Design review of a minibinder against an Oscillospiraceae DUF6291 protein

The target was a DUF6291 domain-containing protein from Oscillospiraceae, and the sequence used may represent one domain of it.

Target sequence: MNNPKRGFVIYFDNYPMLLEMPPEQRGLLFTALIQYADGRWRGDVTDPEEILVRWPSMGPQAQMGFRFMASAVDRDTQRWLLRRQAGERRRQQAREEGQSSKIHGSTVPCARAEPPDNHYSTDLEQTRRLVERIRSGGEETHGAI

Starting binder, a helical design of 93 residues: SDNALFRSIVGFMIRNHADDETAWKYLFDFLKKEGSPDELRIFAEFVKENGILDNPNVWRFFRRLLIESKDEDIIEVLVELLEELLEKKEEDQ

In silico complex, binder last:
């Protein structure tokens, strides 16, 4: 295995959650995270549930904590893979520049404002209408949900 | 306590994963299966206190819980909490 990943990051912001976790559950979560992180960069695991099935003694709150921390492992793993890929591109560019050193083109992408997505106002308004329907004794469930 | 652990877990989720749809799905699945009135109140209070009422995932999340809930006690808790969140949202505007 060329340039294997040697670990993963646990952030300080995890501390309050881990501290509240019973020590036995914390140990299960930590070991499961190592399995997930090692499997993730190798491509052997893509879903946290594949690891969680091996740990039946992990309680539901610890499982939720594991899932949230697994999301961070996913981002850490992706960042590592992209960094490795970028190194490969630099080596390829250096080889190409050694062959065509007189030609450099660079185009800086312009920032482009996209129209705002109205999903926020739709979700809020749908929620408000549902609450109003329930409070008015809504016998009809035919409205928009 | 279990409530302190739950509060710390949702705090971590919101600080680090508020735009991550998968995280909202995990929280939804947990609260739908395991959620108590206390846990629902804790989460709603956290949302209100931390000023994330502009995040559409908040409204989609609670609306979906309300739609899918079959327990009348949970429905009443959700409606009460949503009224408080809606009031807070209007005060913030």
């Amino acid at each position: 295995m060329n340039n294997p990943k040697r670990g993963f990051v646990i952030y300080f912001d995890n501390y309050p959650m881990l501290l509240e976790m019973p020590p036995e559950q914390r140990g299960l979560l930590f070991t499961a995270l190592i399995q997930y992180a090692d499997g993730r960069w190798r491509g052997d695991v893509t879903d946290p549930e594949e690891i969680l099935v091996r740990w039946p003694s992990m309680g539901p709150q610890a499982q939720m904590g594991f899932r949230f921390m697994a999301s961070a492992v996913d981002r850490d793993t992706q960042r590592w893979l992209l960094r490795r890929q970028a190194g490969e591109r630099r080596r390829q560019q250096a080889r190409e520049e050694g062959q065509s050193s007189k030609i450099h083109g660079s185009t800086v992408p312009c920032a482009r404002a996209e129209p705002p997505d109205n999903h926020y106002s739709t979700d809020l308004e749908q929620t408000r209408r549902l609450v109003e329907r329930i409070r008015s004794g809504g016998e009809e469930t035919h409205g928009a949900i | 306590s279990d409530n302190a652990l739950f509060r710390s877990i949702v705090g971590f989720m919101i600080r680090n994963h508020a735009d991550d749809e998968t995280a909202w799905k995990y929280l939804f699945d947990f609260l739908k299966k395991e959620g108590s009135p206390d846990e629902l109140r804790i989460f709603a209070e956290f949302v209100k206190e931390n000023g994330i009422l502009d995040n559409p995932n908040v409204w989609r999340f609670f609306r979906r819980l309300l739609i899918e809930s079959k327990d009348e006690d949970i429905i009443e808790v959700l409606v009460e909490l949503l009224e408080e969140l809606l009031e807070k949202k209007e005060e913030d505007q």

The site was mostly helical and had two parts. Binder helices 1 and 2 lay against a patch that included the target's Asp13, Met17, Glu20, Pro60, Gln61, Met64 and Phe68. Binder helices 4 and 5 met the target's stretch from Tyr120 to Arg135, a mix of charged and hydrophobic side chains.

All structures and binding outcomes described here were computed, not measured. Each variant carried replacements in the binder and was compared with the running best it was made from, initially the starting design.

In silico, the Phe30Lys/Arg60Ser/Lys89Leu variant's affinity fell far below that of the running best. Binder Phe30 had rested against the target's Pro60, Gln61 and Met64, binder Arg60 had formed a salt bridge with target Asp123, and binder Lys89 had hydrogen-bonded to target Tyr120. The variant could not be placed reliably on the target. With both parts of the interface altered, no single replacement could be blamed.

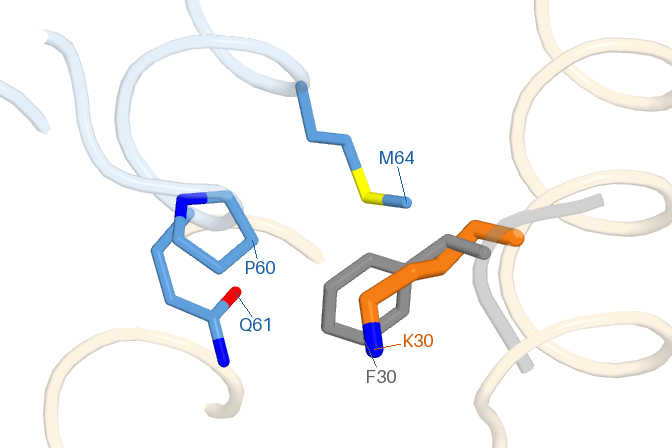
Phe30Lys beside the target's Pro60, Gln61 and Met64, with the old side chain in gray, the new one in orange and target residues in blue. Throughout, dashed lines are the polar contacts of just the one model drawn; some don't hold up in repeat predictions, and the text doesn't count them.

Ile9Arg/Met13Ala likely made the binder much looser than the running best. In helix 1, Ile9 had sat among the target's Met17, Gln61, Met64 and Phe68, while Met13 also touched that phenylalanine. No dependable complex emerged. A long, charged arginine plausibly fitted this largely nonpolar pocket poorly, though the shortening at position 13 may have contributed.

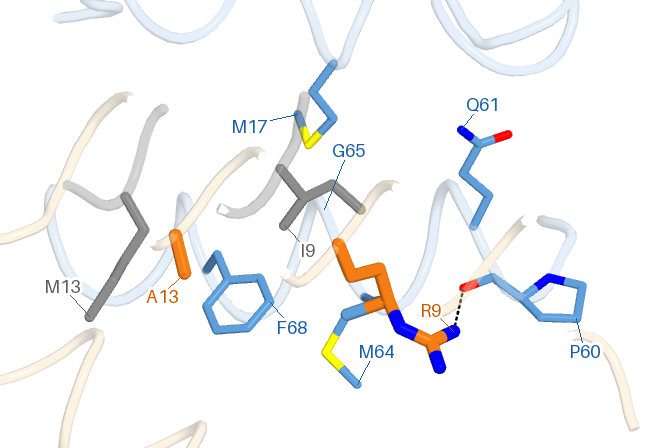
Ile9Arg/Met13Ala with the target's Met17, Gln61, Met64 and Phe68.

The binder with Ala23Trp/Tyr26Ile was predicted to be a hit comparable to the running best. On helix 2, Trp23 kept alanine's contact with target Phe68 and reached target Ser71, while Ile26 met the target's Arg67 and Phe68 as tyrosine had. Binder Asp20 gained a salt bridge to target Arg75, but binder Phe12 left target Phe68. This edge seemed to accept redistributed bulk without benefit, and the pair was not kept.

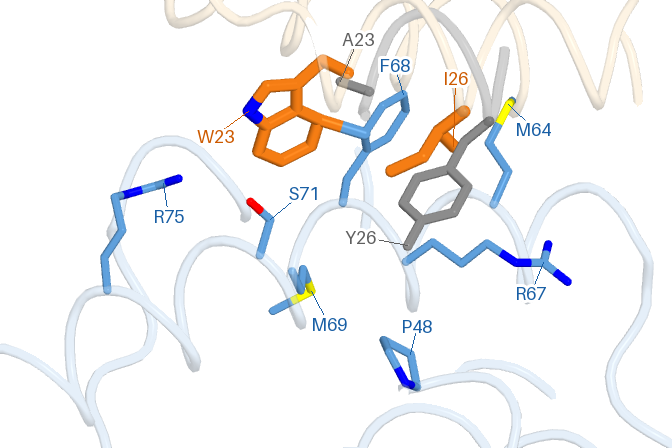
Ala23Trp/Tyr26Ile near the target's Arg67, Phe68 and Ser71.

With Phe30Ala, the binder may well have bound the target less avidly. The ring had spanned the target's Pro60, Gln61 and Met64, whereas alanine only grazed Met64. Binder Phe6 also lost that methionine, and binder Arg15 lost its salt bridge to target Asp13. As a lone replacement, this suggested that the patch needed more covering than a methyl group could supply.

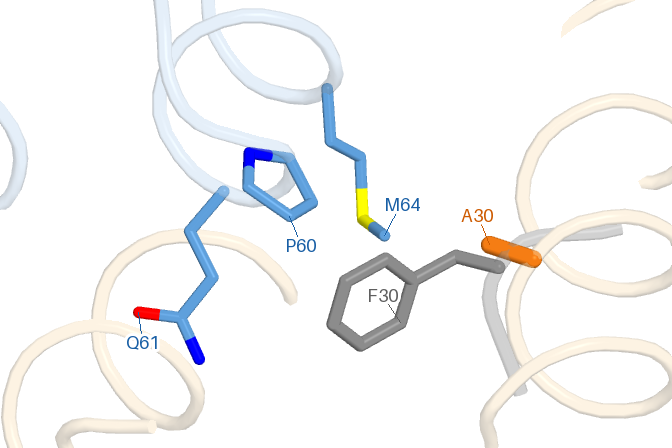
Phe30Ala opposite the target's Pro60, Gln61 and Met64.

For Ser8Asn/Glu80Pro, the short version was a prediction of much worse binding. Ser8 had touched the target's Met17 and Glu20; asparagine kept Met17 and hydrogen-bonded to the backbone of target Pro16. Position 80 only brushed target Arg135 before and after. These contacts hardly explained the drop. Proline lacks the backbone NH that a helix uses for hydrogen bonding, so distortion of helix 5 was a plausible but untested cause.

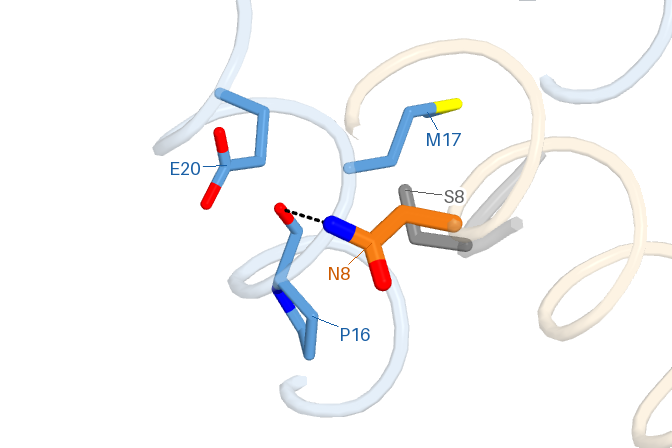
Ser8Asn with the target's Pro16, Met17 and Glu20.

The computed affinity of the Leu5Tyr/Leu86Ala variant declined steeply relative to the running best. Leu5 had nestled against the target's Glu20, Met21 and Gln61, and Leu86, on helix 5, had lain along target Arg128. The modelled binder found no convincing position. Tyrosine may have crowded the first spot, alanine may have left the second uncovered, or both.

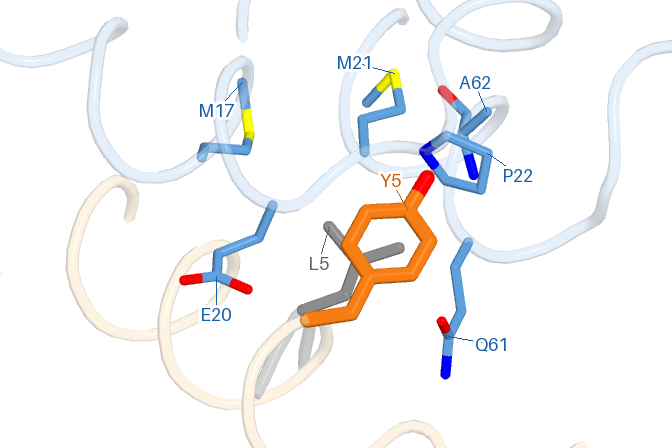
Leu5Tyr among the target's Met17, Glu20, Met21 and Gln61.

His17Glu/Phe30Glu/Glu76Ala likely made the binder far looser. In the loop after helix 1, Glu17 traded histidine's hydrogen bond to the backbone of target Phe68 for a salt bridge with target Arg75. Glu30 retained only target Met64 from the ring's former partners, and Ala76 gave up a salt bridge to target Arg135. The new ion pair apparently could not offset the other changes, which included putting a charge on a nonpolar surface.

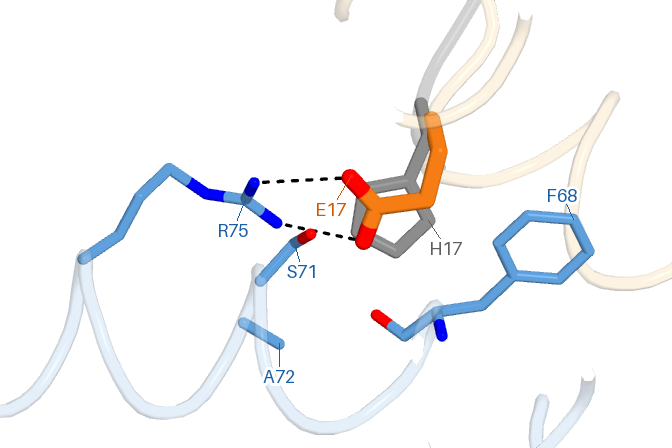
His17Glu near the target's Phe68, Ser71 and Arg75.

The binder with Phe6Leu/Lys89Arg was modelled as a weaker hit than the running best. Phe6 had leaned on target Met64, but leucine made only a glancing contact with target Gln61. Arg89 stayed against target Leu124 without lysine's hydrogen bond to target Tyr120. Both replacements preserved chemical class, yet each shed an interaction, and either could have mattered.

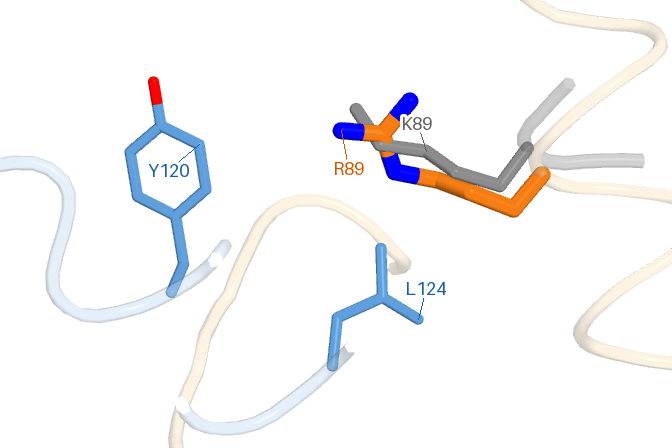
Lys89Arg beside the target's Tyr120 and Leu124.

With Met13Phe/Leu27Val, the binder was expected to hold the target more avidly. Phe13 touched target Phe68 as methionine had, and position 27, on helix 2, shifted its contact from target Met64 to Phe68. A better fit around that ring was a reasonable inference, though the credit could not be divided. The gain came despite loss of the salt bridge between binder Arg15 and target Asp13. This became the running best.

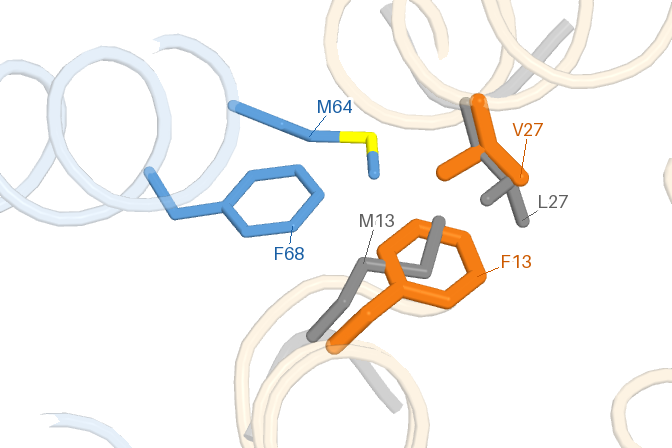
Met13Phe/Leu27Val with the target's Met64 and Phe68.

The short version for Ile9Leu was likely better binding. Leucine met the same target residues as isoleucine, namely Met17, Gln61, Met64 and Phe68, so the contacts did not explain the gain. Leucine branches farther from the backbone and generally suits helices better, which may have eased the fit. It was carried forward.

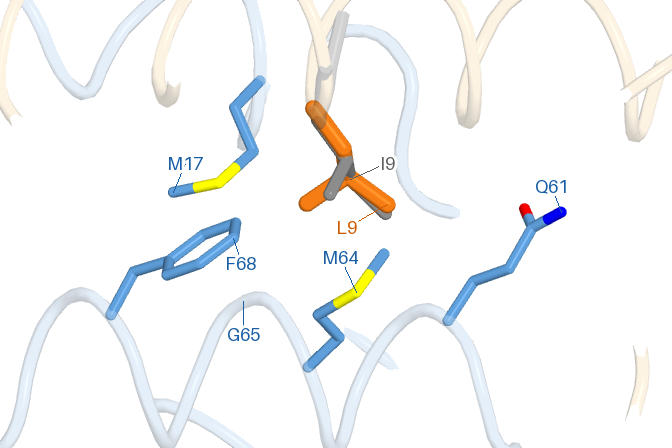
Ile9Leu among the target's Met17, Gln61, Met64 and Phe68.

In silico, the Thr22Lys variant's affinity was on par with the running best. Neither side chain at this helix 2 position made a lasting contact with the target, so the added charge presumably had little to act on. Threonine was retained.

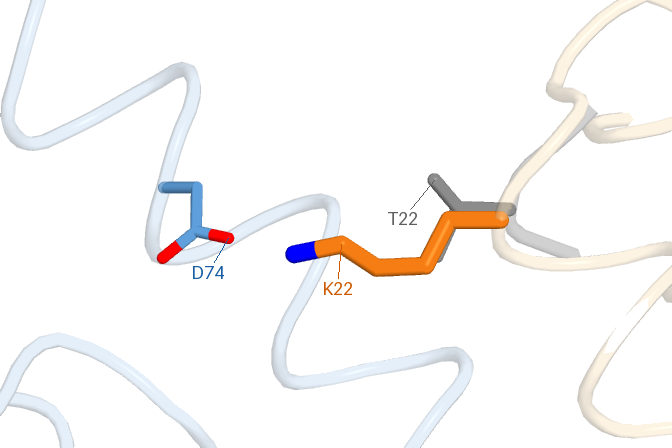
Thr22Lys with the target's Asp74.

Leu9Gln/Phe13Leu/Glu80Arg likely made the binder tighter than the running best. Gln9 kept contact with the target's Met17, Met64 and Phe68 and added a hydrogen bond to the backbone of target Gln61. Leu13 no longer engaged target Phe68, and Arg80 lost the faint contact with target Arg135. Binder His17 took up a hydrogen bond to target Asp13 as binder Asn16 released one. Glutamine offered an attractive explanation, filling the pocket while satisfying a backbone group, but this variant alone could not establish it. All three were carried forward.

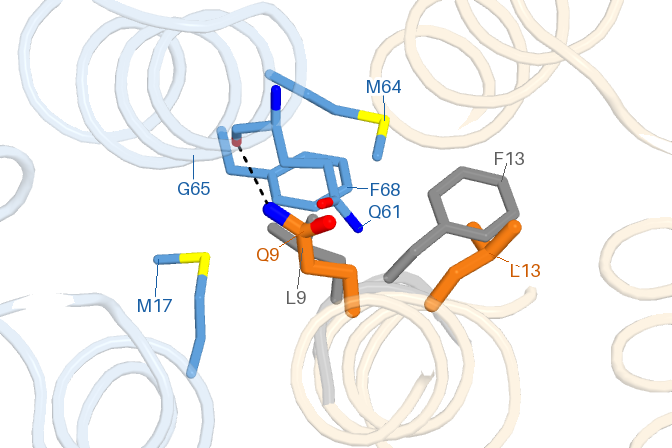
Leu9Gln/Phe13Leu with the target's Met17, Gln61, Met64 and Phe68.

The binder with Val79Thr/Leu82Met came out as a comparable predicted hit. On helix 5, Thr79 kept target Arg135 but lost Ile134, and Met82 kept target Val131 but lost Thr127. Binder Glu83 picked up target Val131. This face appeared to tolerate modest changes in shape and polarity, and the running best stood.

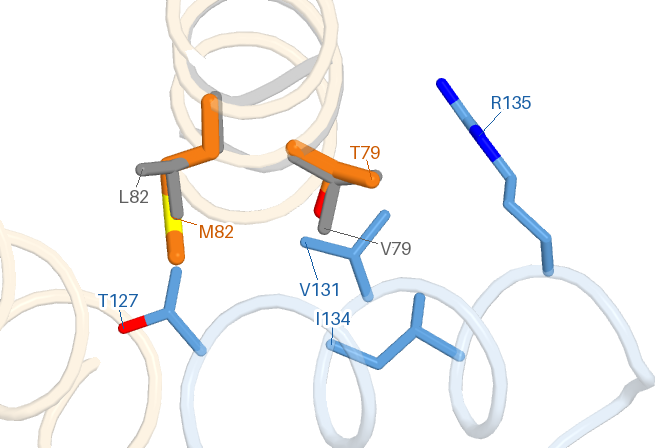
Val79Thr/Leu82Met facing the target's Thr127, Val131, Ile134 and Arg135.

With Asn55Asp, the binder may well have gripped the target less firmly. This loop position had no persistent target contact in either form, and elsewhere the binder actually regained interactions with the target's Gln61 and Met64. The contacts did not account for the decline; the new charge might have affected the binder's own loop.

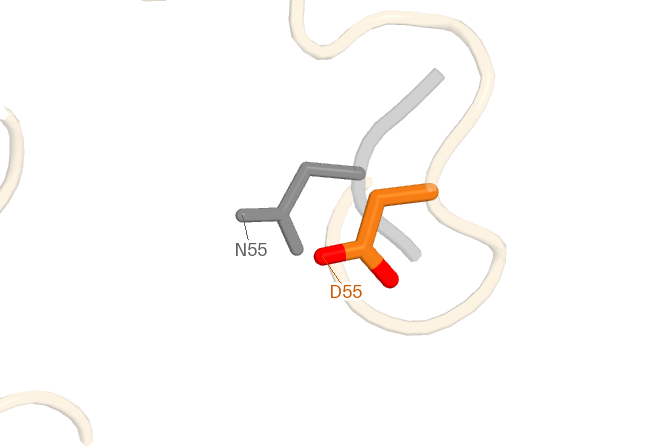
Asn55Asp, with no target residue close enough to be drawn.

For Ala4Lys/Phe12Leu/Ala23Ser, the short version was likely worse binding. Lys4 touched target Glu20 as alanine had, without forming a salt bridge. Leu12 kept the target's Asp13 and Phe68 and added Met17, while Ser23 stayed against target Phe68. However, binder Gln9 lost that ring, binder His17 lost its hydrogen bond to target Asp13, and binder Asp20 lost a salt bridge to target Arg75. The cost may have lain in this rearrangement of neighbors.

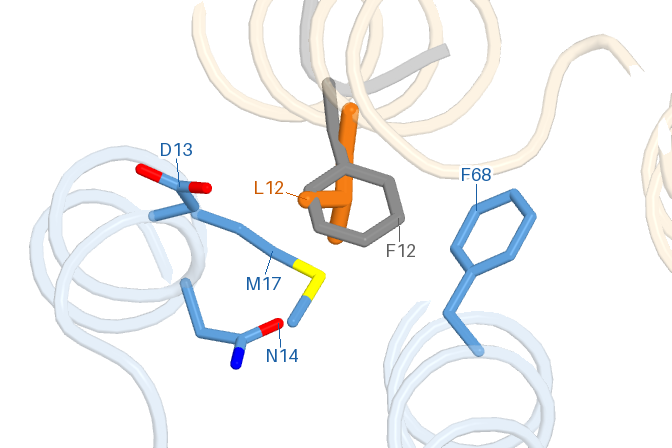
Phe12Leu with the target's Asp13, Asn14, Met17 and Phe68.

The modelled affinity of Ala4Lys/Phe12Leu also declined relative to the running best, showing that serine at position 23 was not needed for a loss. Lys4 again only touched target Glu20. This time Leu12 traded target Phe68 for Met17, and the same polar links from binder His17 and Asp20 disappeared. The aromatic ring may have helped seat the following loop, although its removal was never separated from Ala4Lys.

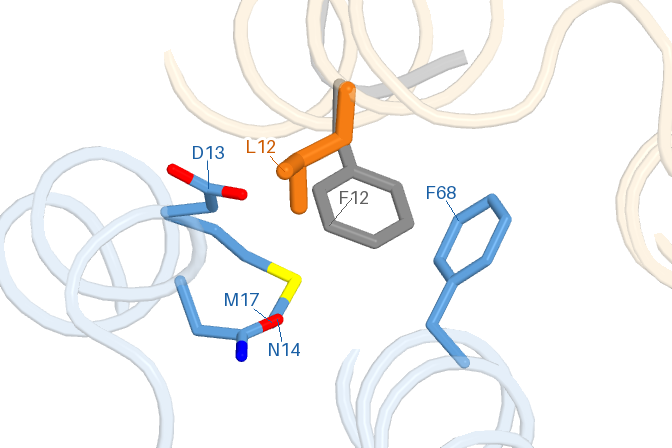
Phe12Leu, in the variant retaining binder Ala23, beside the target's Asp13, Met17 and Phe68.

Phe30Leu/Arg63Tyr likely made the binder very much looser. Phe30 had covered the target's Pro60, Gln61 and Met64. Arg63, on helix 4, had formed a salt bridge with target Asp123, hydrogen-bonded to target Gln126 and lain against target Thr127. The variant yielded no trustworthy bound arrangement. Tyrosine cannot supply the positive charge and leucine offers less surface than phenylalanine, so both parts of the interface may have suffered.

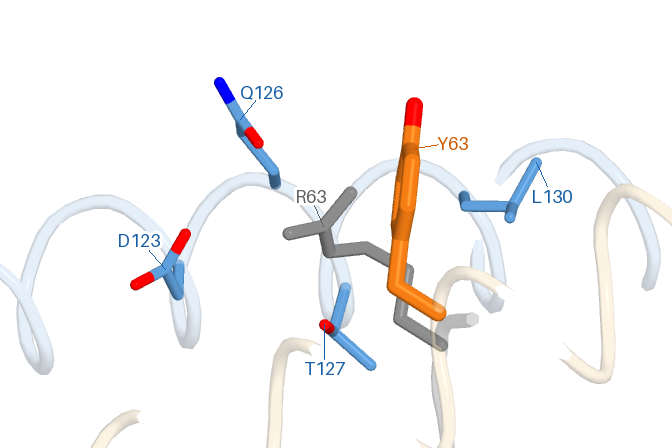
Arg63Tyr with the target's Asp123, Gln126, Thr127 and Leu130.

The binder with Gln9Leu was a weaker predicted hit than the running best. Leucine touched the target's Met17, Gln61, Met64 and Phe68 but could not make the hydrogen bond to the Gln61 backbone, and contacts gained elsewhere on helix 1 did not compensate. This reversal isolated position 9: in this background glutamine was favored over leucine, probably because of that bond.

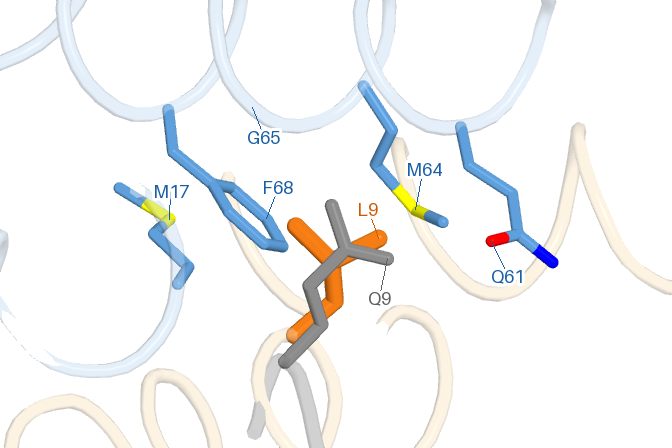
Gln9Leu among the target's Met17, Gln61, Met64 and Phe68.

With Leu5Tyr/Glu34Asp, the binder was expected to bind far less avidly. Leu5 had reached the target's Met17, Glu20, Met21 and Gln61, but tyrosine kept only Gln61. The shorter Asp34 fell away from target Pro60, as did binder Phe30. Both variants containing Tyr5 fared badly, suggesting a poor fit for the ring, though each had a second replacement.

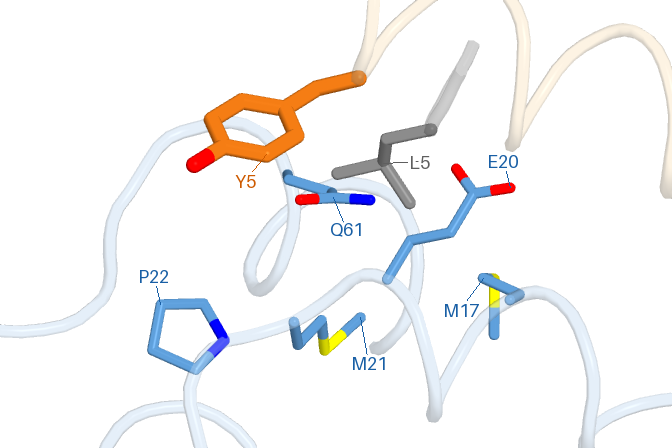
Leu5Tyr near the target's Met17, Glu20, Met21 and Gln61.

The overall best was the design produced by Leu9Gln/Phe13Leu/Glu80Arg. It differed from the start by Ile9Gln/Met13Leu/Leu27Val/Glu80Arg and was predicted to bind far better, with a confidently modelled interface.

Final sequence: SDNALFRSQVGFLIRNHADDETAWKYVFDFLKKEGSPDELRIFAEFVKENGILDNPNVWRFFRRLLIESKDEDIIEVLVRLLEELLEKKEEDQ

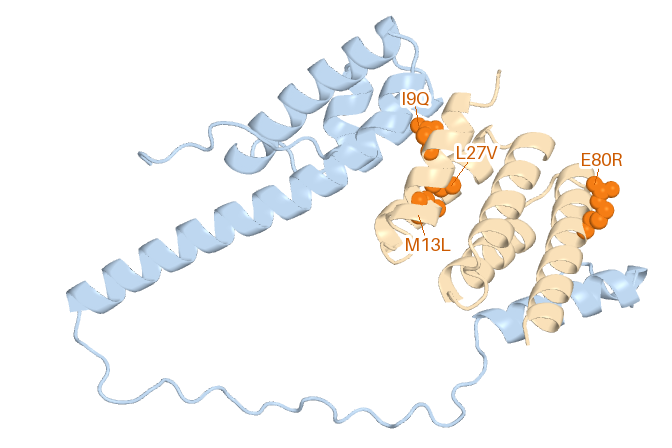
The whole final complex, with the target in pale blue, the binder in pale orange and side chains that differ from the start as orange spheres.

Overall, the predictions favored close, mostly nonpolar coverage of the target's Met17, Pro60, Met64 and Phe68, with a well-placed polar group inside it. The firmest evidence was for glutamine at binder position 9, bonded to the backbone of target Gln61, and for phenylalanine at position 30, where every variant with a replacement lost ground. Binder Leu5 and Phe12 looked worth keeping, and Val27 sat against the target's Met64 and Phe68, though none was tested alone. Binder His17 and Asp20 supplied polar links to the target's Asp13 and Arg75.

On the other part of the site, the best model paired binder Arg60 and Arg63 with target Asp123, binder Glu83 with target Arg135, and binder Glu90 with target Arg128. The binder's hydrophobic Trp59, Leu66, Ile67, Val79, Leu82 and Leu86 lined the same target helix. Binder positions 22, 23, 26, 79 and 82 tolerated the replacements in the variants that left predicted binding unchanged.

The predictions argued against alanine at binder position 30 and aspartate at 55. Less directly, since they came in combinations, they also disfavored a charge at 30, arginine at 9, tyrosine at 5, proline within helix 5, and removal of the arginines facing target Asp123.